The target is a class I SAM-dependent methyltransferase from Hydrotalea.

Target sequence: MKRKGTNNKLFMAILKDKLKQLLFVFSLKKYHLRKQLLLAVTPDEKWASCNTILGVHQNKQEILSLIQLLQQNNFEPEVLIEIGTANGGNNLLLASCFPSVQLVIGIDLYVKNTMQIHFYLKDKKVHCIHASSYDATTIQKVKRLIGSYKKGLIFIDGDHCYEGVKADYTGYKNLFGNGGCIAFHDIVPDDFLRYGHATPMWVGDVPIFWKELKAEVDNAIELIDNPEQNGLGIGVLLPQSTQ

Starting minibinder: MDDADFEDLDREASKREYRRFLRSGGGDSDDPLAAFERAPVLQRLARRLDVTPEQFIQLVRMRAALVGDDDDDD

All the structures and binding effects below are computed predictions, and none was measured.

## Step 1: D3Q/L49Y

The first mutations are D3->Q/L49->Y. The binder's loop residue D3 grazes the target's H118, V126 and H127. L49, in helix 3, packs against the target's Q21, L22 and M115, and its backbone hydrogen-bonds to K18.

The variant ranks far lower than the starting design and has no reliable pose. Tyrosine may be too bulky for the leucine's niche, though D3->Q could share the blame.

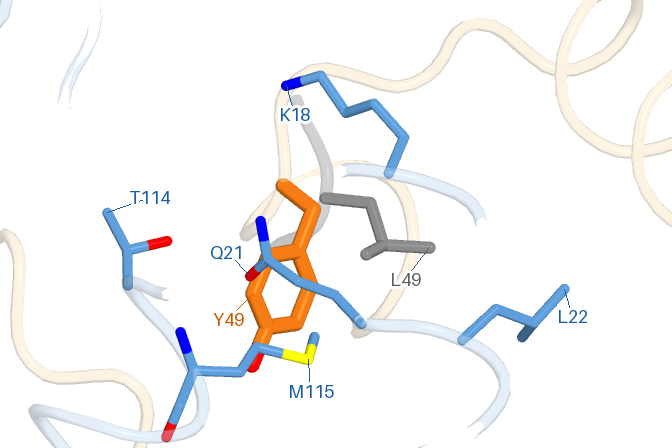
L49->Y laid onto the earlier pose near target K18, Q21, L22 and M115, with the old side chain gray, the new one orange and target residues blue. These views use one predicted model apiece and draw its polar contacts as dashes; the description keeps to bonds found in a majority of the models.

## Step 2: Q55E/V67A

Q55->E/V67->A changes helix 4, where Q55 has no steady partner and V67 only brushes the target's L23.

This design ranks higher and becomes the current lead. E55 just reaches the target's F11, A67 makes no lasting contact, and the binder's R63 leaves the target's L22 and F26. These contacts don't explain the gain.

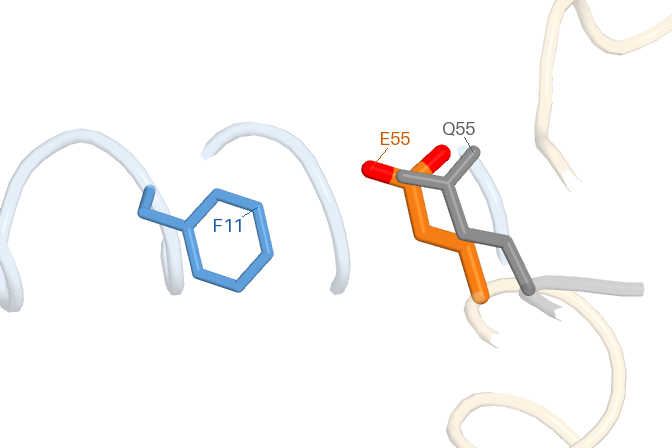
Q55->E beside target F11.

## Step 3: F6H/L59Y

In F6->H/L59->Y, the loop residue F6 starts out against the target's H118, while L59 of helix 4 rests on the target's L15, K18 and L19.

The pair ranks far below the lead, with no dependable placement on the target. Both mutations add polarity to nonpolar side chains, and tyrosine also adds bulk, so either could disrupt packing.

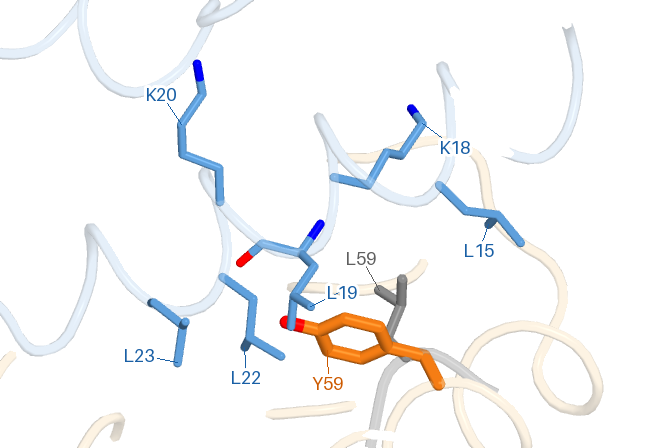
L59->Y laid onto the earlier pose near target L15, K18 and L19.

## Step 4: F6W/K15M

Next comes F6->W/K15->M. F6 lies against the target's H118, and K15, in helix 1, against the target's F26.

The result ranks higher, and both mutations join the lead. W6 covers the target's M115 as well as H118, and M15 keeps the F26 contact. A broader ring probably buries more surface, and uncharged methionine may suit an aromatic neighbor, but their contributions can't be separated.

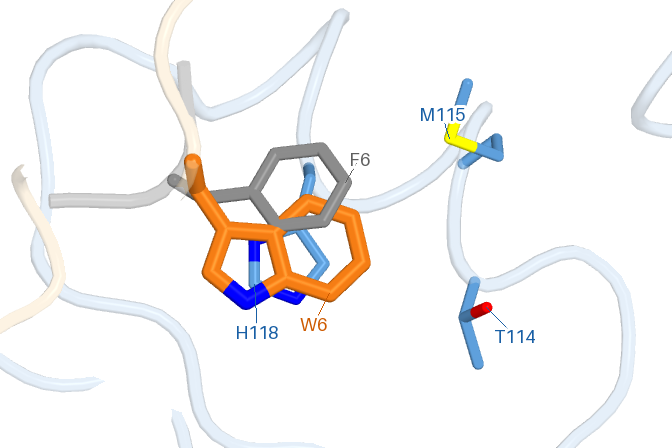
F6->W with target T114, M115 and H118.

## Step 5: R11W/S14W

R11->W/S14->W puts two tryptophans in helix 1. R11 hydrogen-bonds to the backbone of the target's F26 and packs against F26, L28 and Y31. S14 lightly touches the target's V25 and F26.

This variant ranks much lower. The binder shifts, setting W11 on the target's F24, M115 and F119, and W14 on V25 and M115. The new hydrophobic contacts apparently fail to make up for the original fit and arginine's hydrogen bond.

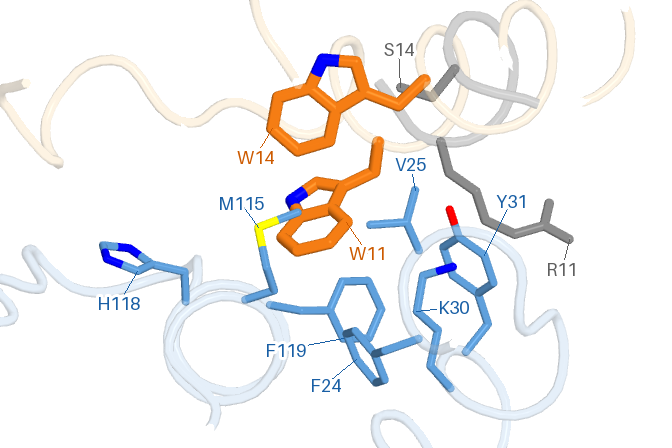
R11->W/S14->W near target F24, V25, M115 and F119, with the old binder laid onto the new pose.

## Step 6: D73E/D74N

D73->E/D74->N alters the binder's tail, where neither aspartate holds a steady contact in the current lead.

The ranking is essentially unchanged, so the lead stays. The replacements don't engage the target either, which likely explains why they matter so little.

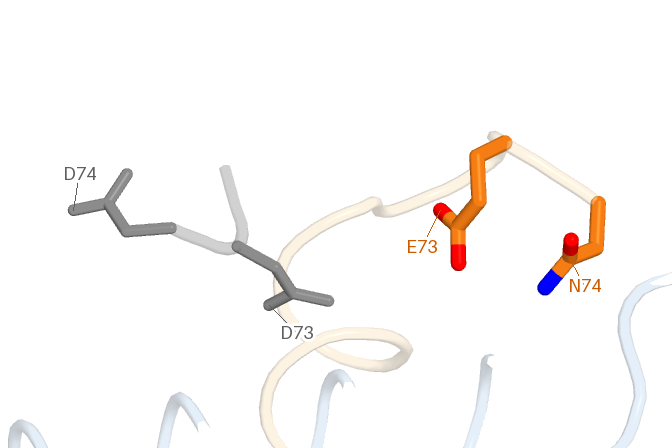
D73->E/D74->N, with the old binder laid onto the new pose and no target residue close enough to draw.

## Step 7: L9I/R48Q

The mutations are L9->I/R48->Q. The loop residue L9 skims the target's V25 and M115, and R48 in helix 3 skims M115.

Together they rank higher and are carried forward. I9 now packs against both V25 and M115, while Q48 remains a light contact. Isoleucine's branching may fit this hydrophobic patch better, although removing a positive charge near a lysine-rich target could also help.

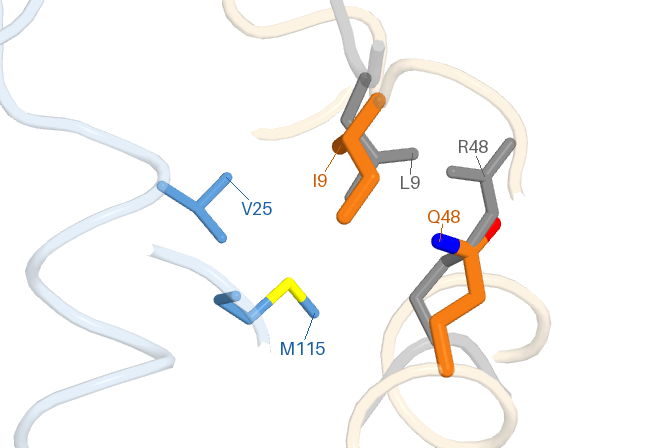
L9->I/R48->Q with target V25 and M115.

## Step 8: W6Y/S14A

With W6->Y/S14->A, the residues replaced are W6, which spans the target's M115 and H118, and S14, at the edge of the target's V25 and F26.

The design ranks lower than the lead. A14 behaves much like serine, but Y6 keeps only H118, and the binder's I9 also loses M115. Thinner coverage of that methionine is a plausible cause, despite a new backbone hydrogen bond from the binder's D50 to the target's K18.

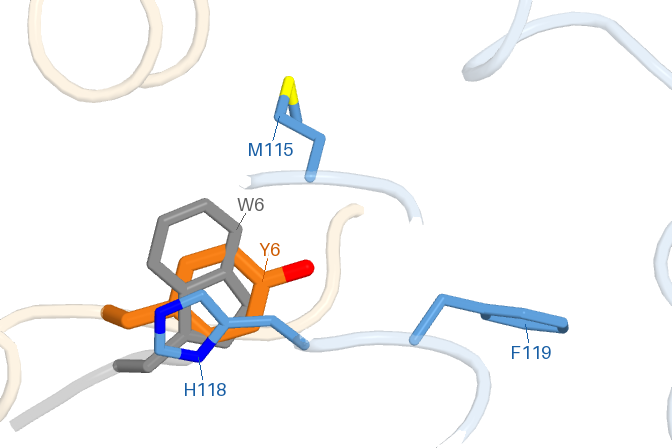
W6->Y with target M115, H118 and F119.

## Step 9: D3Y/A4H

D3->Y/A4->H changes the opening loop. In the current lead, D3 packs against and hydrogen-bonds to the target's H118, and A4 grazes the target's H127.

The variant ranks about level with the lead and isn't kept. Y3 only brushes H127, H4 has no steady partner, and the salt bridge between binder D8 and target K122 disappears. These polar contacts seem dispensable, perhaps because water competes for them.

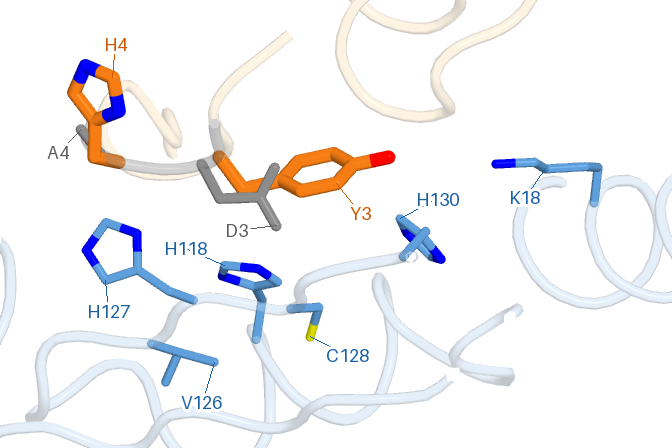
D3->Y/A4->H near target H118, V126 and H127.

## Step 10: R11S/L59R

R11->S/L59->R replaces the arginine lying along the target's F26, L28 and Y31, and the leucine on the target's L15, K18 and L19.

It ranks far lower, and no convincing pose emerges. Serine is probably too short to reproduce arginine's contacts, while R59 would bring positive charge next to two target leucines and a lysine. Either could be enough.

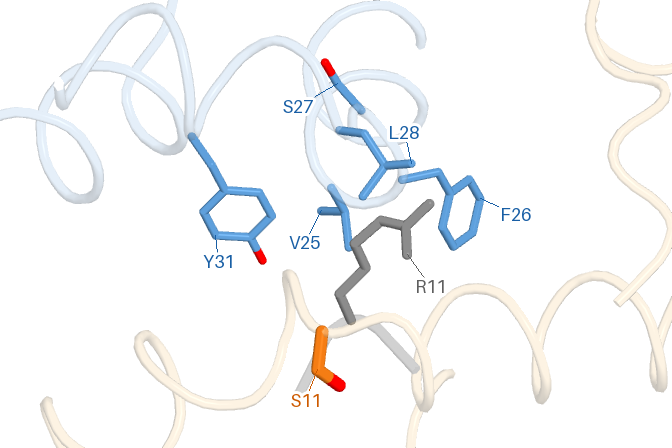
R11->S laid onto the earlier pose near target F26, L28 and Y31.

## Step 11: L59F/M62A

L59->F/M62->A changes two neighbors on helix 4. Both touch the target's L15 and L19, with L59 also reaching K18 and M62 reaching K16.

The ranking drops far below the lead's. F59 keeps the leucine's partners, but A62 loses all of methionine's, and the binder's I9 slips off the target's M115. The likely cost is uncovered hydrophobic surface, though the ring at 59 may also fit poorly.

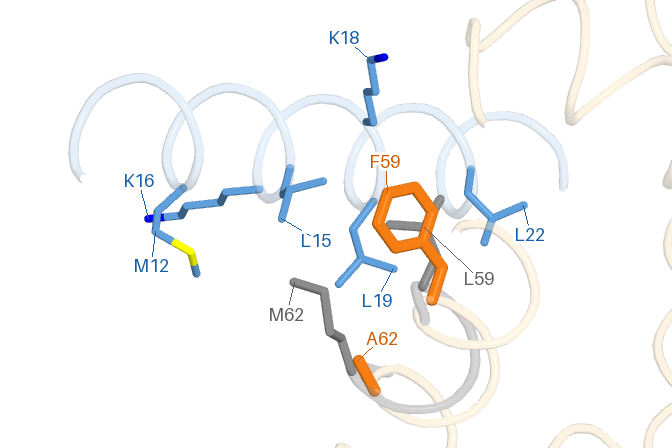
L59->F/M62->A with target L15, K16, K18 and L19.

## Step 12: F56L/M62F

F56->L/M62->F also lies in helix 4. F56 makes glancing contact with the target's L22, while M62 sits on the target's L15, K16 and L19.

This pair ranks much lower and yields no trustworthy pose. A rigid ring may not settle where flexible methionine does, or shrinking F56 may disturb the binder's own packing.

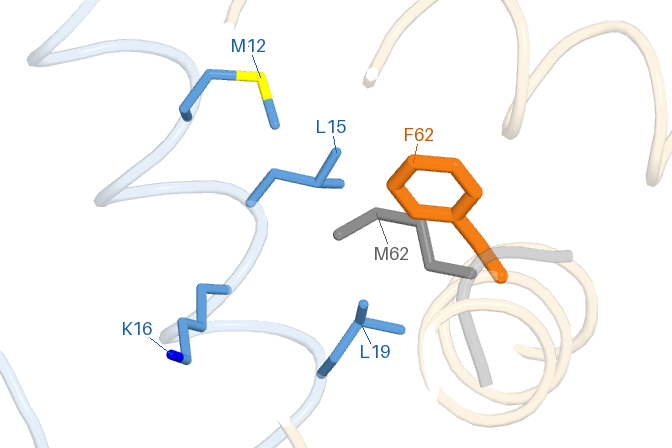
M62->F near target L15, K16 and L19.

## Step 13: D2N/I9V

D2->N/I9->V changes two loop residues: D2, which rests against the target's K141, and I9, which bridges the target's V25 and M115.

The ranking hardly moves, and the lead is retained. N2 lets go of K141, while V9 holds M115 but not V25. A smaller branched side chain seems adequate here, perhaps because it still reaches the methionine.

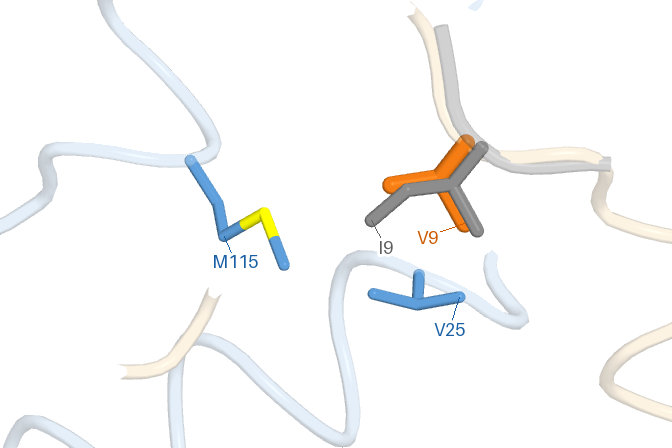
I9->V with target V25 and M115.

## Step 14: I9A/L49M

In I9->A/L49->M, I9 again begins on the target's V25 and M115. L49 packs against the target's Q21, L22 and M115, with its backbone bonded to K18.

The variant ranks lower. M49 preserves most of this, trading Q21 for packing on K18, but A9 has no steady contact. Alanine is probably too short for the patch, although an effect of M49 can't be excluded.

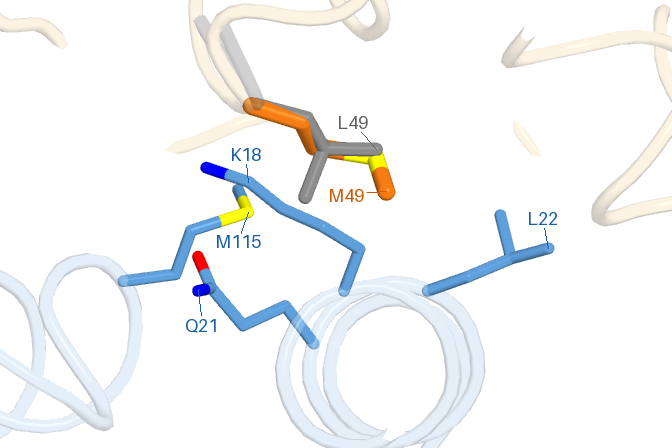
L49->M with target K18, Q21, L22 and M115.

## Step 15: D3R/L59W

D3->R/L59->W replaces the aspartate bonded to the target's H118 and the leucine seated on the target's L15, K18 and L19.

The design ranks far lower, with no reliable pose. Since position 3 tolerated tyrosine, crowding by W59 is the likelier cause. Every replacement of L59 has accompanied a large drop, though always with a second mutation.

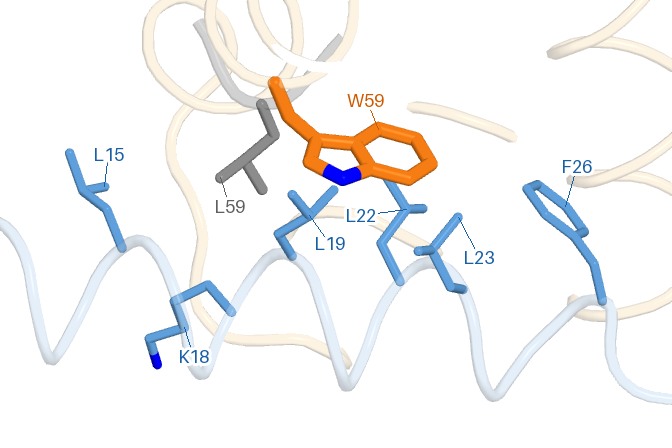
L59->W laid onto the earlier pose near target L15, K18 and L19.

## What this target wants

The best design is the lead from step 7, carrying F6->W/L9->I/K15->M/R48->Q/Q55->E/V67->A. It ranks far higher than the start, and its interface is predicted with confidence.

Final sequence: MDDADWEDIDREASMREYRRFLRSGGGDSDDPLAAFERAPVLQRLARQLDVTPEEFIQLVRMRAALAGDDDDDD

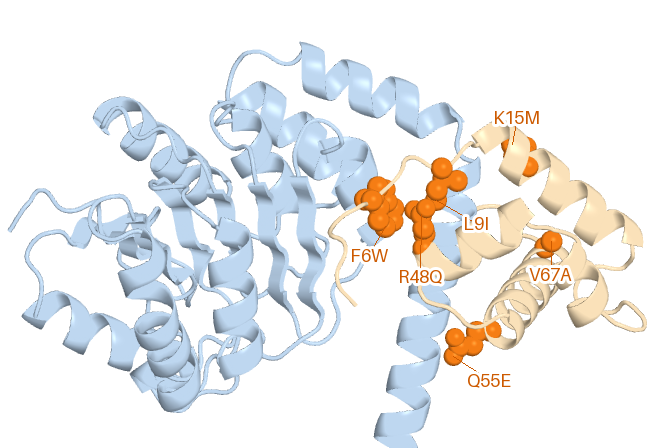
The final complex, with the target pale blue, the binder pale orange and side chains that differ from the start as orange spheres.

The predictions favor well-fitted hydrophobic packing along the target's helical stretch from L15 to F26 and around M115 and H118. On the binder, they favor leucine at 59 and flexible methionine at 62 over the target's L15 and L19, and leucine at 49 against L22 and M115. Tryptophan at 6 and isoleucine or valine at 9 cover the M115 patch. Binder M15 and Y18 lie on the target's F26, and binder R11 combines packing there with a hydrogen bond to the target's backbone.

The changes to avoid appear to be rings or positive charge at binder position 59, tyrosine at 49, alanine or phenylalanine at 62, alanine at 9, smaller rings at 6 and loss of R11. Because mutations always came in pairs, each of these remains an inference. Binder positions 2 to 4, 73 and 74 look more forgiving, and extra bulk is predicted to help only where the existing pose has room for it.